The binder covers a patch of ThiS, a thiamine biosynthesis protein from Gammaproteobacteria, made mostly of loops, with a few strand and helix residues. This surface mixes prolines, aromatic rings and small nonpolar side chains with glutamines and exposed backbone.

The target sequence: MKLIINSQEFETPTAQLAATLQAFGATPPFAVAVNGDFVAQQDYESTELNPGDCIDIVSPIYGG

The starting binder, an antibody Fv: VH: QVQLVQSGAEVKKPGSSVKVSCKASGYTFDNMFIEWVRQAPGQGLEWMGIILAKYNFADYNQRFKGRVTITADESTSTAYMELSSLRSEDTAVYYCARYARSGGELEVLWGQGTLVTVSS VL: DIVMTQTPLSLSVTPGQPASISCRSSQSLLWAKGRNMLHWYLQKPGQSPQLLIYEASNRASGVPDRFSGSGSGTDFTLKISRVEAEDVGVYYCMQTLLSPYTFGQGTKLEIK

Here is the predicted structure of the unmutated complex.
Amino acid sequence: MKLIINSQEFETPTAQLAATLQAFGATPPFAVAVNGDFVAQQDYESTELNPGDCIDIVSPIYGG
Amino acid sequence: QVQLVQSGAEVKKPGSSVKVSCKASGYTFDNMFIEWVRQAPGQGLEWMGIILAKYNFADYNQRFKGRVTITADESTSTAYMELSSLRSEDTAVYYCARYARSGGELEVLWGQGTLVTVSS
Amino acid sequence: DIVMTQTPLSLSVTPGQPASISCRSSQSLLWAKGRNMLHWYLQKPGQSPQLLIYEASNRASGVPDRFSGSGSGTDFTLKISRVEAEDVGVYYCMQTLLSPYTFGQGTKLEIK
């Protein structure tokens, strides 16, 4: 299925958020919003995605 | 330099609440992850939760079962940890720590710690 | 929860001798791109913890090269090639793969 992750198209064979995050390779720590709604890390394995879902992955970036 | 400065030590009675502050200086608040860790006297480290401060979005250790609330105030660059329904076993030093990545390197900066004593 | 088990819990070392600390996790800490979400901290007496090693094998900024980390999956090791007096304290491993993040019990290092 096709997703939008950080404004880029991403193809994943799975509907599971946890597996998609691992396939994308985001570096912990991060926070994830699915269609604008943040998901708690404990819910990553139980969160199912739909085709076209928008995922925002927020990672720490040092300012200055 | 970025610094994390925590509020001072507190003495509390069982059943009350405590709110510990952690002020970040020399840093923009964007994408700031602040975690809270406690250490009972003579014991190891225990993770309490983490907040993405910009969005006030927190993830918790469920062993605290809603007794812990972690928040942030972007305008003051300050994170807070509130622990309610205090028990004597909550006597500990409470630390905040900030995660950052620069050029792929992980940096973790710790506050000085806040002793919370719960006694009847 | 991921259980982190350190051995030994206490270590007494003659200055200039090597030291080795083991950390085992109850499940794999391997993340994407070969990264292990396992970190080592030192807490010197009376101080806050400080990061020594991140992602199993990377030294944090300012950490002497006598400290090294190794391992993957469930078995990890911190090594000090030559122990110095300033290395006294409690060493913790920590996983950040799954919430809640968890620490090992700690290994107290003392000078003999």

Nothing here is measured: every structure and every effect on binding is a model's prediction. Binder residues carry H: or L: for the heavy or light chain, and target residues have no prefix. Numbering runs sequentially along each chain, without an antibody scheme. Each step starts from, and is compared with, the parent sequence, meaning the best design so far.

## Step 1: H:T28H

H:T28, in CDR-H1, has no lasting contact with the target. What is the expected affinity change for the H:T28H variant?

None to speak of. The histidine finds no steady partner either, which probably explains why the swap matters so little. The parent sequence stays.

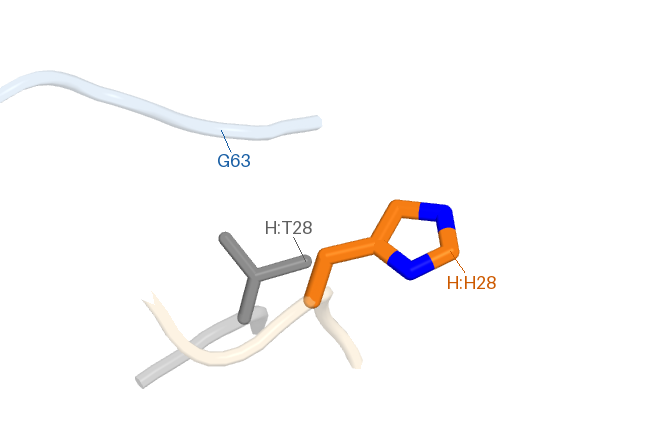
H:T28H is shown with the old side chain in gray, the new one in orange and target G63 in blue. Dashes in these pictures mark polar contacts in a single prediction; a bond that most other predictions lack is treated as absent in the text.

## Step 2: H:D59A

In CDR-H2, H:D59 rests against A40 and Q41 and hydrogen-bonds to the Q41 backbone. If we make H:D59A, do we lose affinity?

Yes, predicted affinity falls, and we keep the aspartate. The variant cannot be placed reliably on the target, so we can only infer a reason: a methyl group may be a poor substitute for a polar group beside exposed backbone.

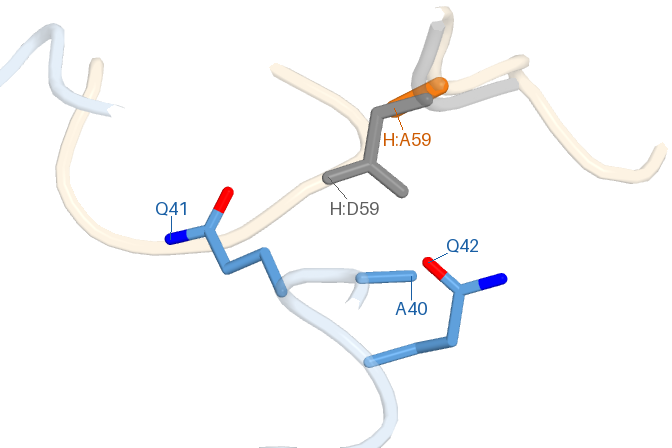
H:D59A is shown with target A40, Q41 and Q42.

## Step 3: H:Y27L and L:M37W

H:Y27 in CDR-H1 lies against Y62, while L:M37 in CDR-L1 touches P28. True or false: H:Y27L with L:M37W would cost the binder some of its binding.

True, binding is predicted to weaken, and neither swap is kept. No dependable model of the complex emerges. Leucine may lack the reach of tyrosine, or tryptophan may crowd P28, but we cannot separate the two effects.

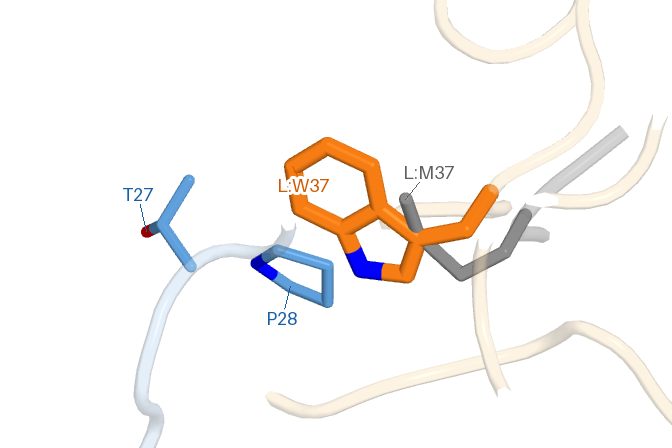
L:M37W is shown with target T27 and P28.

## Step 4: H:R101K and L:Y101W

H:R101 in CDR-H3 contacts T27 and hydrogen-bonds to the P28 backbone. L:Y101 in CDR-L3 hydrogen-bonds to Q41. How should we rate H:R101K with L:Y101W: better binder, worse binder, or equivalent?

A worse binder, by prediction, so the parent sequence stands. Its placement on the target is uncertain. Lysine lacks arginine's broad array of hydrogen-bond donors and tryptophan lacks tyrosine's hydroxyl, so either swap could disturb a polar contact.

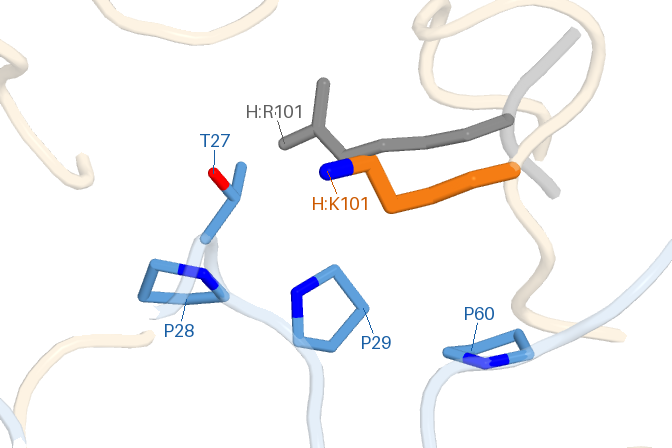
H:R101K is shown with target T27, P28, P29 and P60.

## Step 5: L:L98F

L:L98 sits in CDR-L3 without a consistent target partner. Suppose someone swaps in L:L98F. Would that be an upgrade for binding?

No, the prediction is more of a wash. The ring only grazes Q41 and E45, and elsewhere L:R35 loses its hydrogen bond to T27. Such glancing contact with polar residues probably buries little useful surface. We stay with leucine.

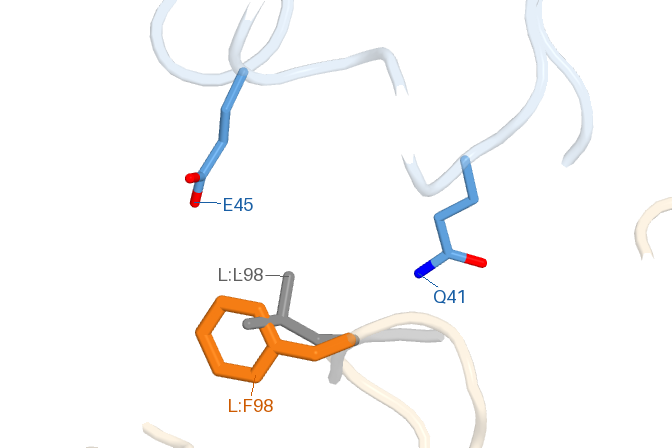
L:L98F is shown with target Q41 and E45.

## Step 6: L:S99I

Next door in CDR-L3, L:S99 sits against Q41. With L:S99I, does the binder become less sticky toward the target?

No, it is predicted to become stickier, and L:S99I enters the parent sequence. Isoleucine still touches Q41, and its backbone now hydrogen-bonds to that residue. Heavy-chain contacts also appear: H:N31 with V58, H:F57 with A31 and H:Y99 with P60. Meanwhile, packing is lost between H:D59 and Q41, H:Q62 and Q42, and L:R35 and T27. The larger, branched side chain may settle its loop and seat the whole binder a little differently.

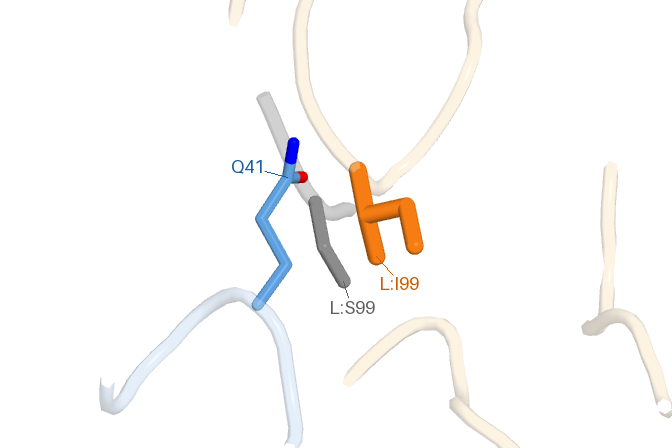
L:S99I is shown with target Q41.

## Step 7: L:R35K

L:R35, in CDR-L1, hydrogen-bonds to T27. What change in affinity should we expect from L:R35K?

An increase is predicted, and we carry the swap forward. Lysine keeps both the positive charge and the hydrogen bond to T27, so the contacts do not explain the gain. Perhaps its smaller tip fits more easily beside this loop.

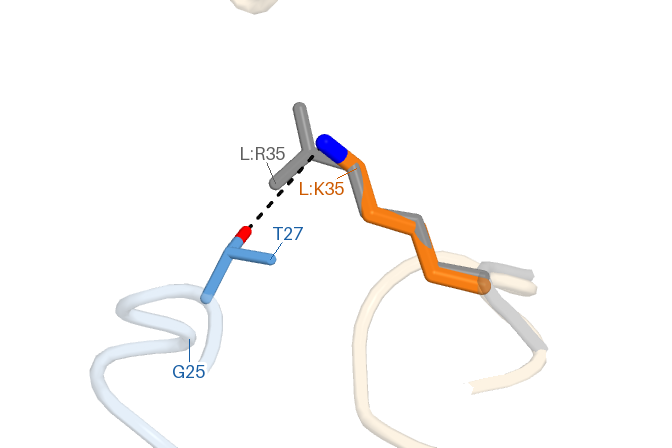
L:R35K is shown with target G25 and T27.

## Step 8: H:N31L and L:A32T

H:N31 in CDR-H1 now touches V58 and hydrogen-bonds to the S59 backbone, while L:A32 in CDR-L1 meets Q22. If we make H:N31L and L:A32T, do we lose affinity?

Yes, computed affinity falls sharply, and both swaps are dropped. Leucine contacts V58 and I61 but gives up the hydrogen bond. Threonine still meets Q22, and H:F57 loses touch with A40. The missing bond, leucine's shape or crowding by threonine could contribute, but this pair cannot tell us which.

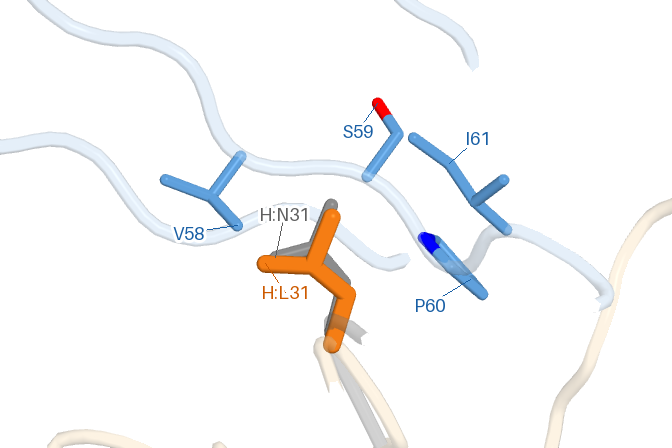
H:N31L is shown with target V58, S59, P60 and I61.

## Step 9: H:D59S

In the current parent sequence, H:D59 touches A40 and hydrogen-bonds to the Q41 backbone. True or false: H:D59S would cost some binding.

False; modelled binding is retained, though without a gain we keep aspartate. Serine makes no stable contact, and L:I99 stops packing against Q41, so the aspartate's bond appears dispensable here. Why does alanine fare worse? Serine's polarity may suit the site better, but the two swaps are made in different parent sequences, which could also matter.

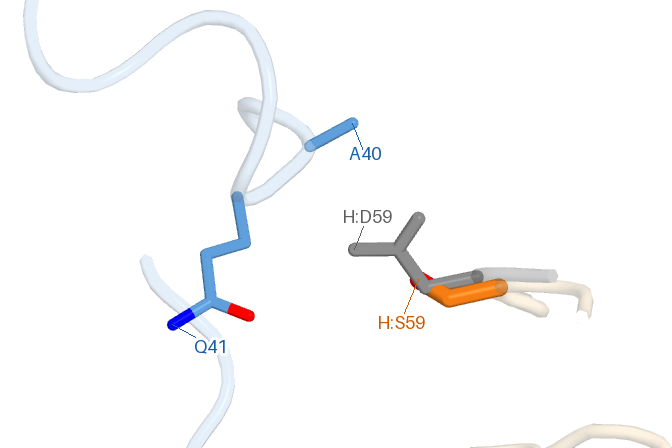
H:D59S is shown with target A40 and Q41.

## Step 10: H:F33W

H:F33, in CDR-H1, nestles among F30, A31, V58, S59 and P60. Evaluate H:F33W: better binder, worse binder, or equivalent?

A far worse binder, as predicted by the model, so phenylalanine stays. Tryptophan reaches P29 but leaves V58. Although H:Y55 picks up V58, H:N31 loses both its contact there and its bond to S59, and H:F57 loses A40. The larger ring seems to push its neighbors out of position.

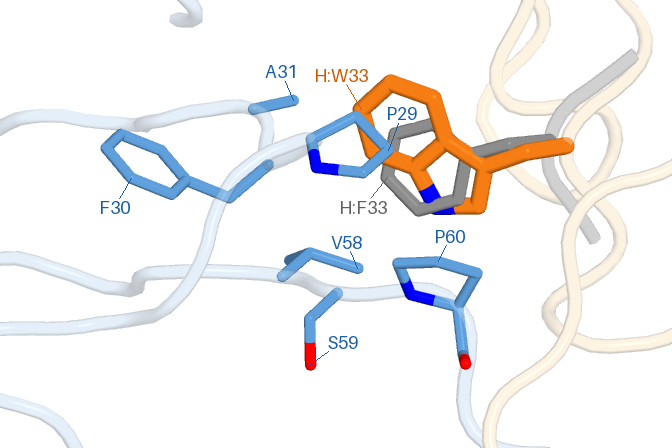
H:F33W is shown with target P29, F30, A31, V58, S59 and P60.

## Step 11: L:M37I and L:T96N

L:M37 now lies against T27 and P28, while L:T96 in CDR-L3 just brushes P28. Suppose we swap in L:M37I and L:T96N. Is that an upgrade for binding?

Yes, a predicted upgrade, and both join the parent sequence. Isoleucine contacts P28 alone, and asparagine lightly touches P28 and P29. A less flexible side chain may fit the proline at a smaller entropic cost, but the contacts change little, and neither swap can take the credit by itself.

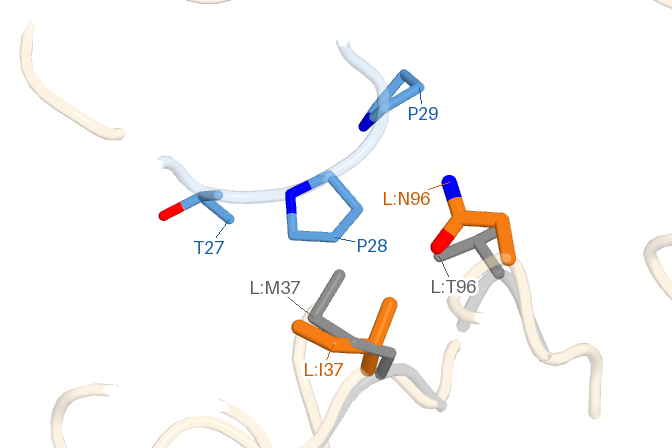
L:M37I and L:T96N are shown with target T27, P28 and P29.

## Step 12: H:D30A

H:D30, in CDR-H1, only skims I61 and G63. Does H:D30A leave the binder less sticky?

No, it is computed to be about equally sticky. Alanine has no lasting contact, which suggests that the aspartate and its charge contribute little at this edge of the interface. The parent sequence is unchanged.

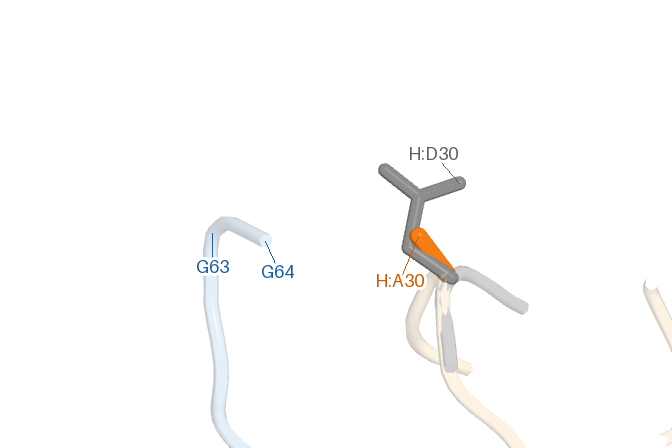
H:D30A is shown with target G63 and G64.

## Step 13: H:Y99F and L:L97I

H:Y99 in CDR-H3 rests on P29 and P60, and L:L97 in CDR-L3 hydrogen-bonds to Q41 through its own backbone. What is the expected affinity change for H:Y99F with L:L97I?

A decrease is expected, so we keep neither. Phenylalanine holds P29 but loses P60, while isoleucine preserves the backbone bond. The tyrosine hydroxyl may help span the two prolines, although the altered branching at L:97 could also be responsible.

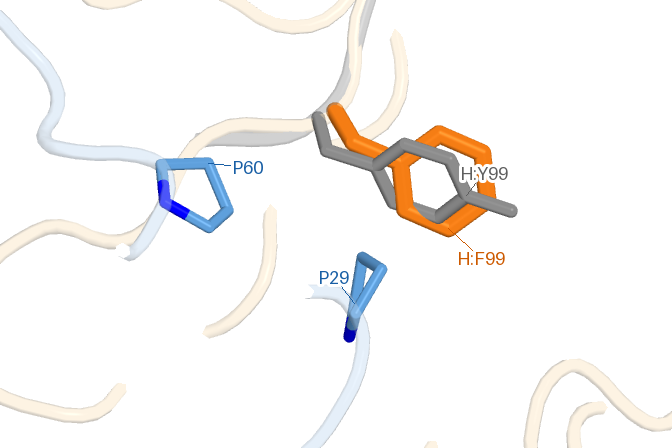
H:Y99F is shown with target P29 and P60.

## Step 14: H:F57V

H:F57, in CDR-H2, spreads across A31, F38, V39 and A40. If we make H:F57V, do we lose affinity?

Yes, modelled affinity falls, and the swap is set aside. Valine reaches only F38, and the backbones of L:L97 and L:I99 lose their bonds to Q41. H:D59 trades A40 for packing and a hydrogen bond with Q41, and H:I50 meets P29, but these apparently cannot replace what the broad ring provides.

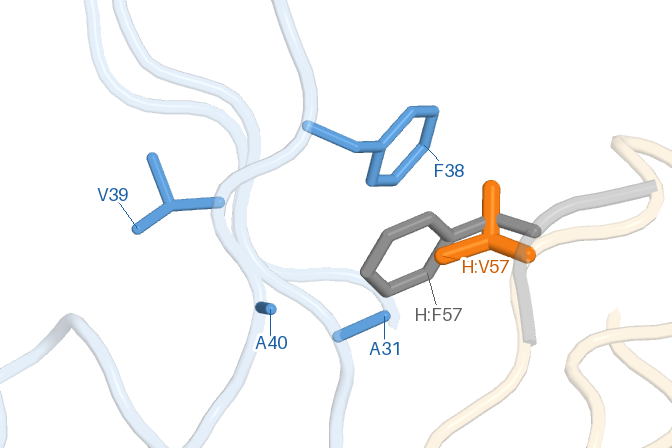
H:F57V is shown with target A31, F38, V39 and A40.

## Step 15: H:N31Y

H:N31 still contacts V58 and hydrogen-bonds to the S59 backbone. True or false: H:N31Y would cost the binder some of its grip.

False; predicted binding holds about level, and the parent sequence stays. Tyrosine touches V58 without making the hydrogen bond. Its ring may compensate, but the result suggests that losing this bond is not enough to explain the large drop with H:N31L and L:A32T.

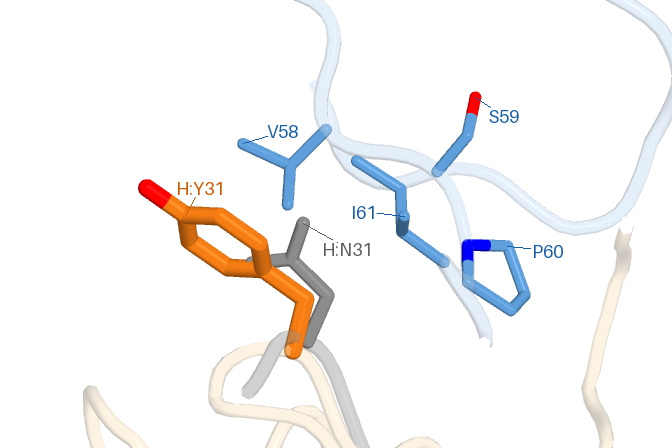
H:N31Y is shown with target V58, S59, P60 and I61.

## Step 16: H:F33T

The ring of H:F33 bridges F30 and A31 on one target segment and V58, S59 and P60 on another. Does H:F33T give a better binder, a worse binder, or an equivalent one?

A far worse one, by prediction, and we retain phenylalanine. No trustworthy bound arrangement is found. Small, polar threonine probably leaves this space unfilled, and since tryptophan also fares badly, the site seems to demand a particular size and shape.

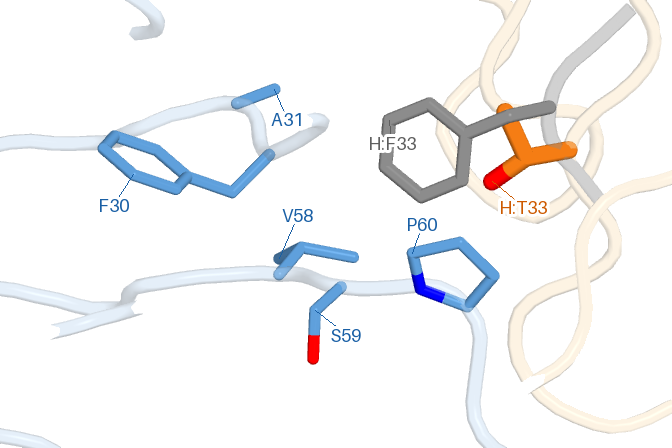
H:F33T is shown with target F30, A31, V58, S59 and P60.

## What does this target want?

The best design overall carries L:R35K, L:M37I, L:T96N and L:S99I. It is predicted to bind far better than the start, with moderate confidence in the modelled interface.

Its sequence: VH: QVQLVQSGAEVKKPGSSVKVSCKASGYTFDNMFIEWVRQAPGQGLEWMGIILAKYNFADYNQRFKGRVTITADESTSTAYMELSSLRSEDTAVYYCARYARSGGELEVLWGQGTLVTVSS VL: DIVMTQTPLSLSVTPGQPASISCRSSQSLLWAKGKNILHWYLQKPGQSPQLLIYEASNRASGVPDRFSGSGSGTDFTLKISRVEAEDVGVYYCMQNLLIPYTFGQGTKLEIK

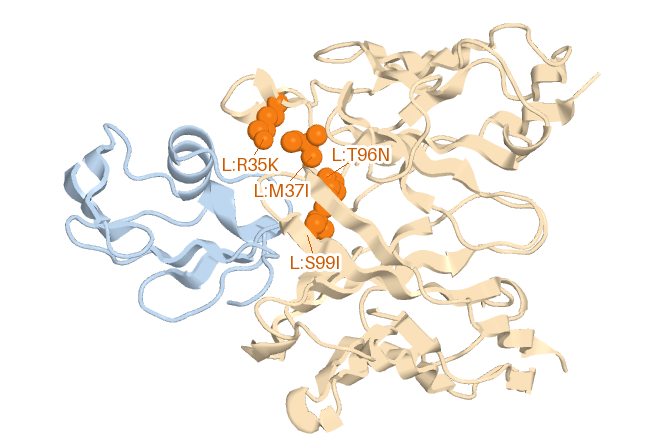
The whole final complex shows the target in pale blue, the binder in pale orange and the side chains that differ from the start as orange spheres.

The predictions favor a closely fitted aromatic center: phenylalanine at H:33 between the F30 and P60 segments, a broad ring at H:57 over A31 and F38 to A40, and, less certainly, tyrosine at H:99 across P29 and P60. H:L52 and H:Y55 cover F38, while L:W31 and H:R101 engage the loop around P28, though none of these is varied alone.

On the light chain, they favor isoleucine over serine at L:99, where the CDR-L3 backbone bonds to Q41, and lysine over arginine at L:35. Beside P28, they favor L:I37 and L:N96 as a pair. H:28, H:30 and L:98 accept the swaps tried without benefit, as H:31 accepts tyrosine, and H:59 may prefer a polar side chain.

Above all, the predictions argue against a much larger or smaller residue at H:33, and against combining H:N31L with L:A32T. They also discourage shrinking H:57, placing alanine at H:59, and the paired swaps that bring tryptophan to L:37 or L:101. This surface appears to reward a close fit more than added bulk.